User: The target is a DUF985 domain-containing protein from Actinomycetes: MTDEQTPDARPARARELDLAPHPEGGWFRRVYTASHGLDTSNGRRPAATLIHFYLQQHEHAAWHRVSSDEVWLWHGPAPLDVHLGGTGEQPRTETVVRLDAPGTPGAVQQMLVPAGVWQQSVPAEADASARPEGRRLDDHGVLVSCLVTPGFDFADWQLEANTVNPG
The starting minibinder has 75 residues: SDAEDDARQMVNFLRRKLAQARKAMADGDKKRAKKLKQYLAIVSKKYKQLPYYQKVPVSEATKELLRQIEEVLAQ

Co-folded model of the target and the binder:
């Protein structure tokens, strides 16, 4: 039962890491679920979950929020702007945090999005001089890991649907 | 598996949103119904795009849920 019914049209990086489409946009796969659980106001959850998450240069993670803390860990190669949109009923950008390579002025390699804070993630244009020969020419996207604690569940998730990429 | 857990959570989410959408429609709350239909469209499309092996086994209840979502989205 490994035969697929349709050709695999995923971006090369998503195919390599076996990532699936995320409802926010982009591509993800859960790679770790903690064996210990925690009780939360929305039910029992794993203590933590971790995903790989990938965005092509034209994609974005739509405005969303979760009831847990989320840590973004940058793997590159493109920079990623994480927009923090407050805790109100509707998001709007209040702060932008740039994830990028170590040594890049004004950038970090990991960041916390506190529980309940709206977030939107948008790849930034990669510096052409930072793409040495031997890298894939079509890989202008960005891979991250996202750690969520207590662990992620769609019951804790809210999406601003009108900000989702059409395709 | 971890991937199967995500698929199951999407199904549970869709079931909840379908019930909420039907209630909003019955109440005449067109704005709320429209937002709930957007959730149904987005998440059901992404669920269908998941690799086959992440969704095994697809129950008869899940197949019926997807049919009902299609009916609601067509209205």
């Amino acid at each position: 039962m490994t035969d697929e019914q349709t050709p695999d049209a995923r971006p090369a990086r998503a195919r390599e890491l076996d990532l699936a489409p995320h409802p926010e946009g982009g591509w993800f796969r859960r790679v770790y679920t903690a064996s210990h659980g925690l009780d939360t106001s929305n039910g029992r959850r794993p203590a933590a979950t971790l995903i790989h998450f990938y965005l092509q240069q034209h994609e974005h993670a739509a405005w969303h929020r979760v009831s847990s803390d989320e840590v973004w860990l940058w793997h590159g190669p493109a920079p990623l702007d994480v927009h923090l949109g407050g805790t109100g009923e509707q998001p709007r950008t209040e702060t932008v945090v740039r994830l990028d390579a170590p040594g890049t002025p004004g950038a970090v390699q990991q960041m916390l999005v506190p529980a309940g804070v709206w977030q939107q993630s948008v790849p930034a244009e990669a510096d052409a001089s930072a793409r040495p020969e031997g890298r894939r020419l079509d890989d202008h996207g960005v891979l991250v890991s996202c750690l969520v604690t207590p662990g992620f569940d769609f019951a804790d998730w809210q999406l601003e649907a009108n900000t989702v990429n059409p395709g | 598996s971890d991937a199967e857990d995500d698929a199951r959570q999407m199904v549970n989410f869709l079931r909840r949103k379908l019930a909420q959408a039907r209630k909003a429609m019955a109440d005449g709350d067109k704005k709320r119904a429209k937002k709930l239909k957007q959730y149904l469209a987005i998440v059901s499309k992404k669920y269908k795009q998941l690799p086959y092996y992440q969704k095994v086994p697809v129950s008869e209840a899940t197949k019926e849920l997807l049919r009902q979502i299609e009916e609601v989205l067509a209205q």
Where do they meet?

Expert: Binder helix 1 lies against target F28, R30 and F154, and helix 2 against target P21 to P23 and W157 to V164. All structures and binding outcomes here are computed, and none has been checked by experiment.

User: What do D6K in helix 1 and Y53F and Q54S in helix 3 do?

Expert: Predicted binding is much weaker, so the start remains the baseline. Binder D6 formed a salt bridge with target R30, and binder Y53 hydrogen-bonded to target D18. The variant cannot be placed reliably, though lysine may repel that arginine.

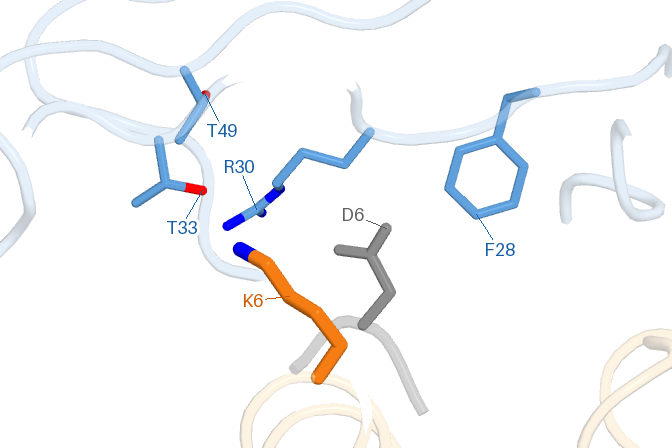
D6K overlaid on the earlier pose near target F28 and R30, with the old side chain gray, the new orange and target residues blue. Only one of the repeated predictions is pictured each time, with dashes for its possible hydrogen bonds; a bond that most other predictions lack is treated as absent in the text.

User: What about A3D and D6T, both in helix 1?

Expert: They are predicted to boost binding greatly and become the baseline. Binder D3 gains a salt bridge with target R29, while T6 keeps touching target F28 but gives up the bridge to R30. Binder K46 also gains a hydrogen bond to the target H22 backbone. The acid may be better placed at position 3, but neither mutation is tested alone.

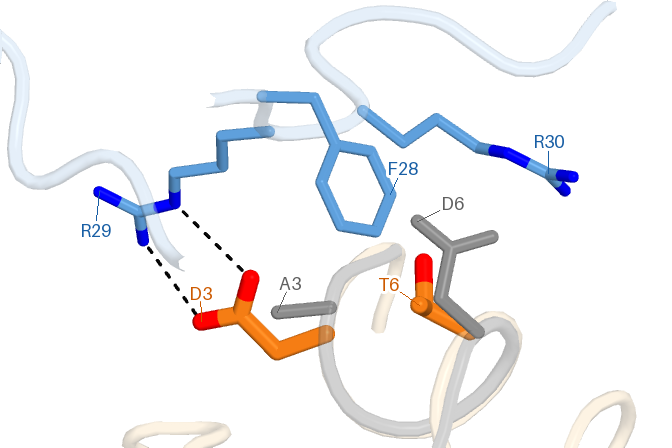
A3D and D6T beside target F28, R29 and R30.

User: And R16V in helix 1 with V43A in helix 2?

Expert: Predicted binding is far weaker, and the pair is dropped. Binder R16 rested on target A155, and binder V43 against target W157. Shorter side chains may leave gaps, though there is no dependable pose to inspect.

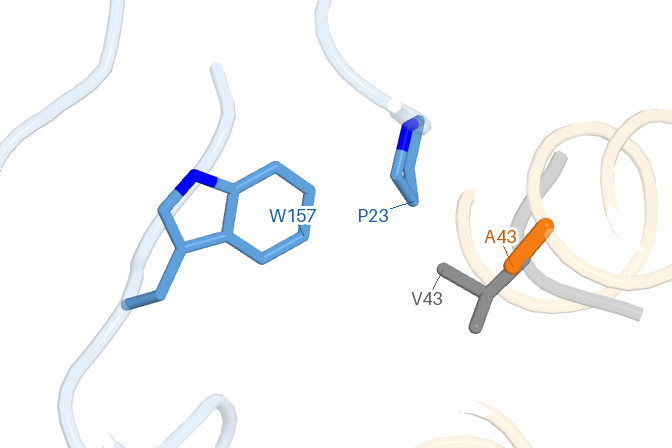
V43A beside target P23 and W157.

User: How about D2N in helix 1, with Q38L and Y39I in helix 2?

Expert: Predicted binding is stronger, and all three join the baseline. Binder N2 keeps the hydrogen bond to target T33, while L38 extends from target A161 to N162. Binder I39 loses tyrosine's packing on target W157 and its bond to the L159 backbone, so those contacts appear dispensable.

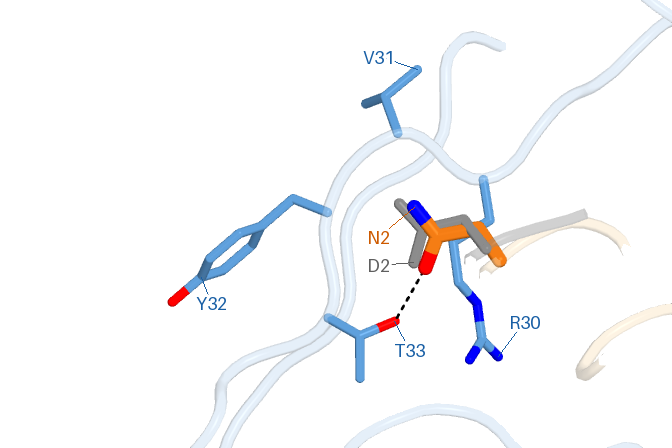
D2N beside target R30 to T33.

User: What follows from N2L plus Q49N in helix 2?

Expert: This step is predicted to diminish binding sharply and is discarded. Leucine at binder position 2 touches target V31 but loses the hydrogen bond to T33, a plausible cost. Binder residue 49 still meets target P21.

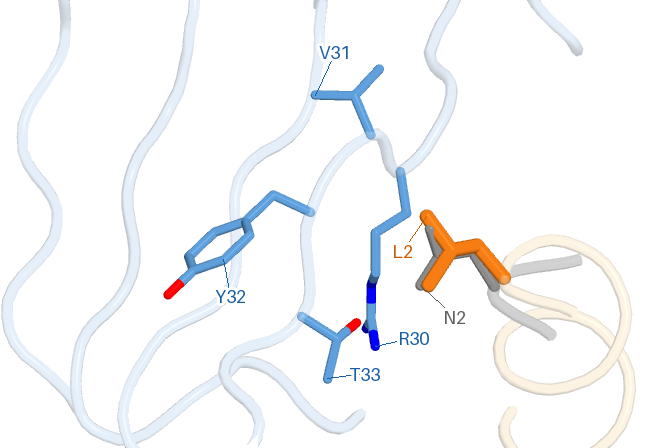
N2L beside target R30 to T33.

User: And F13H in helix 1, with P51M and K55L in helix 3?

Expert: Predicted binding is weaker, so the baseline stays. Binder H13 retains contact with target F154 and W157 and adds a backbone hydrogen bond, while L55 reaches target A20. However, binder M10 and L50 leave target F28, and a polar ring may suit the aromatic patch less well.

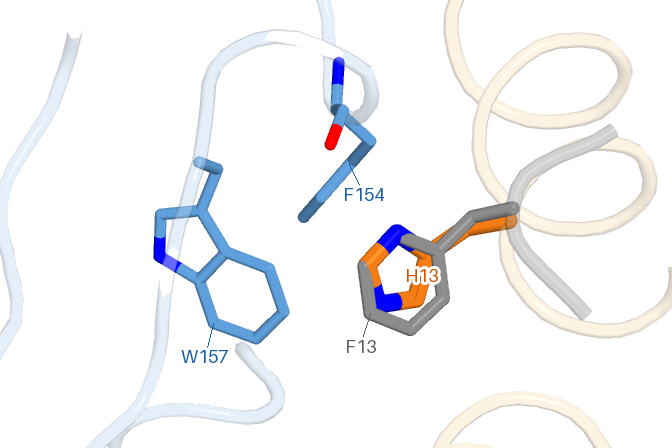
F13H beside target F154 and W157.

User: What about A19K in helix 1 and Q54L in helix 3?

Expert: Predicted binding is about the same, and neither is kept. Binder K19 stays off the interface. L54 gains packing on target A20 and R29, perhaps offset by contacts lost elsewhere at target F28 and P23.

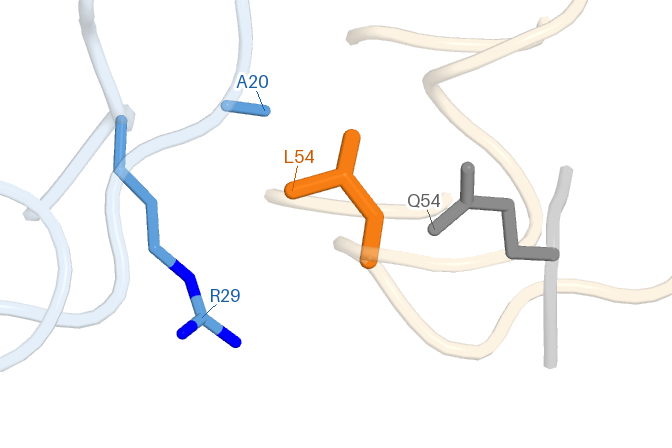
Q54L near target A20 and R29, with the old binder overlaid on the new pose.

User: What do Q9R and M10V in helix 1 do?

Expert: They are predicted to diminish binding greatly and are set aside. Binder Q9 hydrogen-bonded to target D153, and M10 nestled among target P23, F28 and F154. No reliable pose emerges, but valine may lack methionine's reach, and arginine may be repelled by target R30.

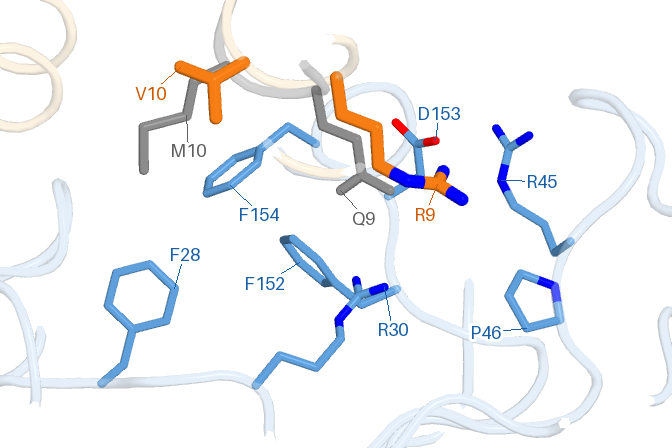
Q9R and M10V overlaid on the earlier pose near target F28, R30, D153 and F154.

User: And Q54L with N12D in helix 1 and A61E in helix 4?

Expert: Predicted binding is essentially unchanged, as is the baseline. Binder L54 again meets target A20 and R29, while neither new acid makes a lasting contact.

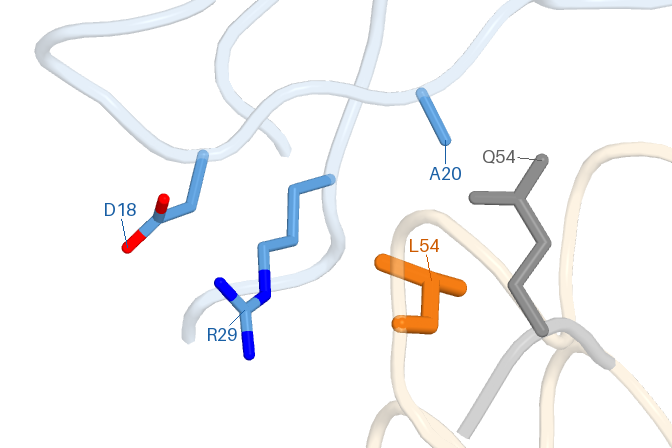
Q54L near target D18, A20 and R29, with the old binder overlaid on the new pose.

User: How do K46Y and Q49S in helix 2 fare?

Expert: Predicted binding is much weaker, so both are dropped. Binder Y46 still lies along target P21 to P23 but lacks lysine's hydrogen bond to the H22 backbone. That bond may matter, although shortening binder residue 49 could contribute.

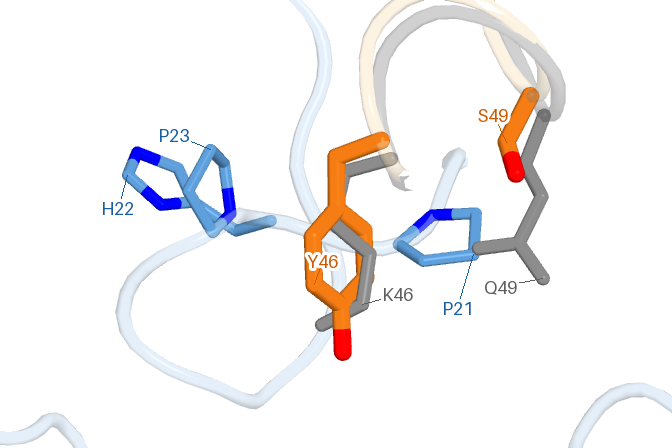
K46Y and Q49S beside target P21, H22 and P23.

User: What about F13M with L38N and I42R in helix 2?

Expert: The step is predicted to diminish binding severely and is not kept. Binder M13 preserves the aromatic contacts, but N38 loses target A161 and N162, and R42 trades target A161 and V164 for L159. This largely nonpolar patch probably prefers hydrophobic partners.

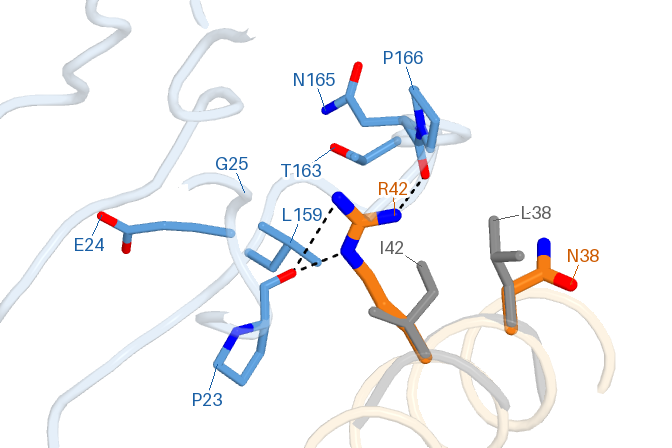
I42R and L38N near target P23, E24 and L159.

User: And K34R and Q49E in helix 2, together with Q54L?

Expert: Predicted binding holds roughly level, leaving the baseline in place. Binder R34 makes no stable contact, E49 stays on target P21, and L54 again reaches target A20 and R29 without a net benefit.

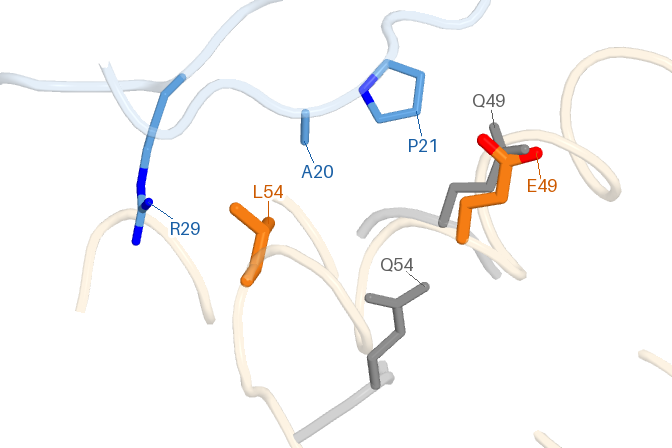
Q49E and Q54L beside target A20, P21 and R29.

User: What about Q20E in helix 1, Q49M and the loop mutation L50Y?

Expert: Predicted binding is similar, and none is carried forward. Binder E20 is off the interface and M49 keeps target P21. Binder Y50 adds target A20 to its F28 contact, while binder I42 loses target P23.

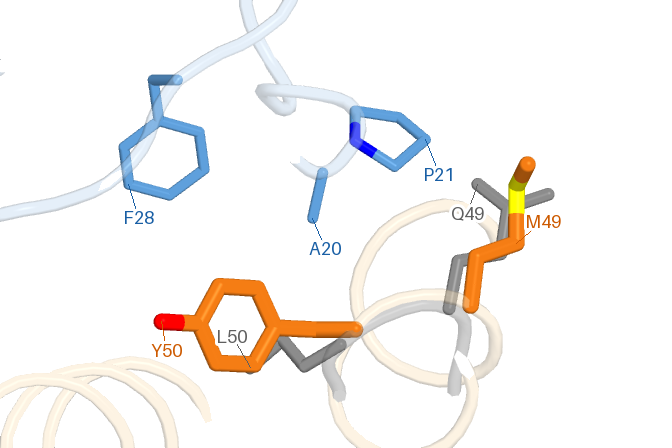
L50Y and Q49M beside target A20, P21 and F28.

User: What happens with T6L and V43T?

Expert: Predicted binding is far weaker, and the baseline stands. Binder T6 touched target F28, and V43 touched target W157. Leucine may crowd its site, or threonine may be too polar beside tryptophan, but the variant's placement is too uncertain to tell.

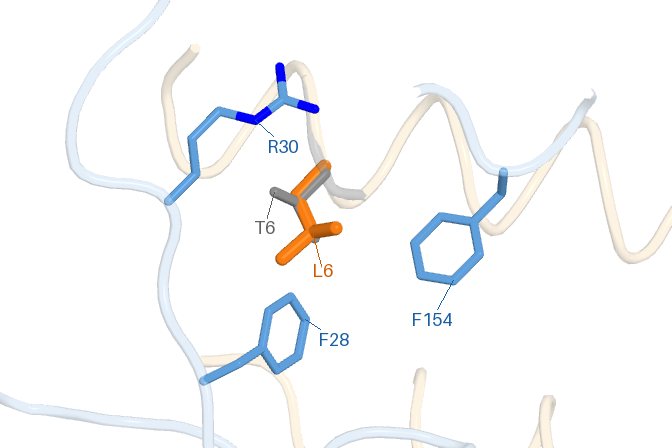
T6L overlaid on the earlier pose near target F28, R30 and F154.

User: And Q9L with F13L?

Expert: Predicted binding is comparable, so neither is adopted. Binder L9 touches target D153 without the hydrogen bond, and L13 still meets target F154 and W157. Apparently neither that bond nor an aromatic ring at position 13 is essential.

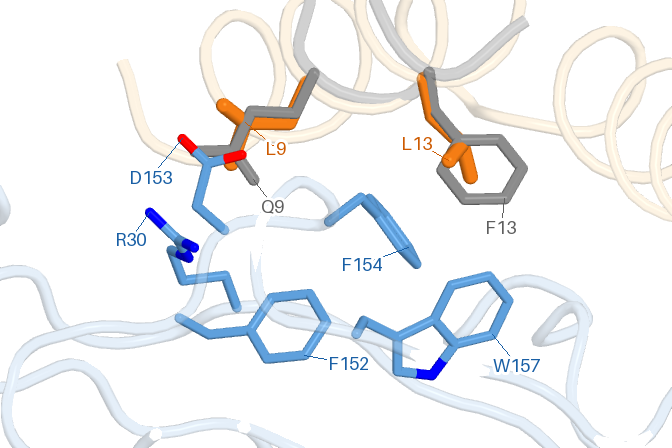
Q9L and F13L beside target D153, F154 and W157.

User: How about Q9E and I42Q?

Expert: The pair is predicted to diminish binding and is discarded. Binder E9 gains a salt bridge with target R30 but sits near the like-charged D153. Binder Q42 bonds to the target P23 backbone, yet both it and binder L38 lose target A161. Repulsion and lost packing may outweigh the new bonds.

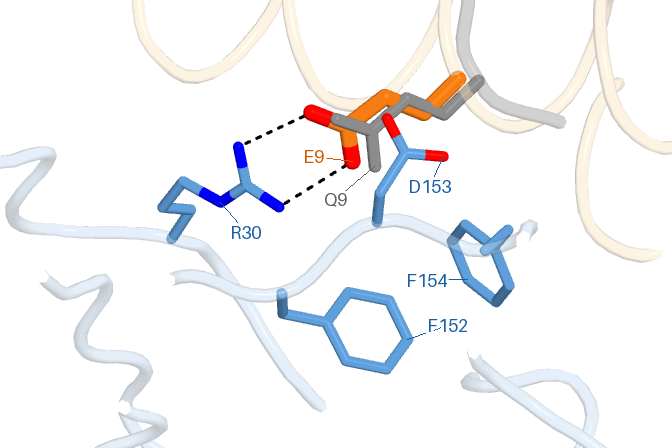
Q9E beside target R30, D153 and F154.

User: What do N2W, I42L and Q49V do?

Expert: Predicted binding is much weaker, and they are dropped. Binder W2 spreads over target F28 to R30 but loses the T33 hydrogen bond, while binder M10 and L50 come off target F28. Binder L42 loses target P23 and V49 keeps target P21, so the cause may be shared.

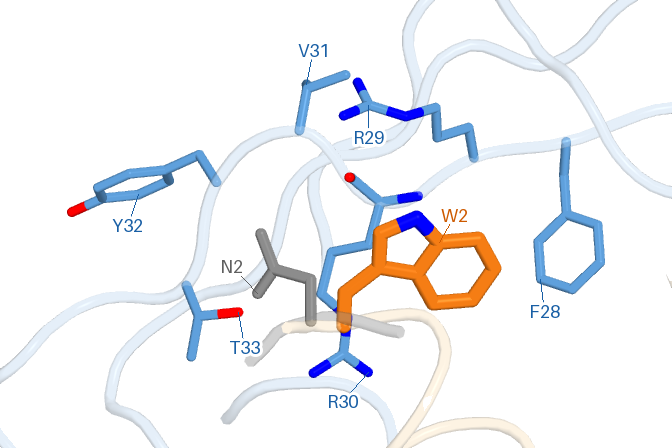
N2W beside target F28 to T33.

User: Which design comes out best, and what does this target want?

Expert: The best carries D2N, A3D, D6T, Q38L and Y39I, with predicted binding far stronger than the start's: SNDEDTARQMVNFLRRKLAQARKAMADGDKKRAKKLKLILAIVSKKYKQLPYYQKVPVSEATKELLRQIEEVLAQ

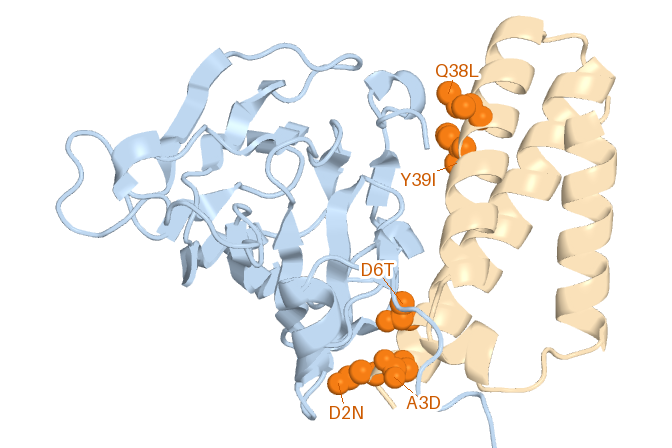
The final complex, with the target pale blue, the binder pale orange and side chains that differ from the start as orange spheres.

The predictions favor a hydrophobic center: binder M10 among target P23, F28 and F154, phenylalanine or leucine at 13 against target F154 and W157, V43 on target W157, and L38 and I42 around target A161. At the edges, they favor binder N2 bonding to target T33, an acid at 3 facing target R29, a small side chain at 6, and K46 bonding to the target H22 backbone.

They disfavor bulky nonpolar residues at binder position 2, longer side chains at 6, charges at 9, and polar replacements at 38, 42 or 43. Extra packing from position 54 brings no evident gain. Because every step combines mutations, these preferences for individual positions remain inferences.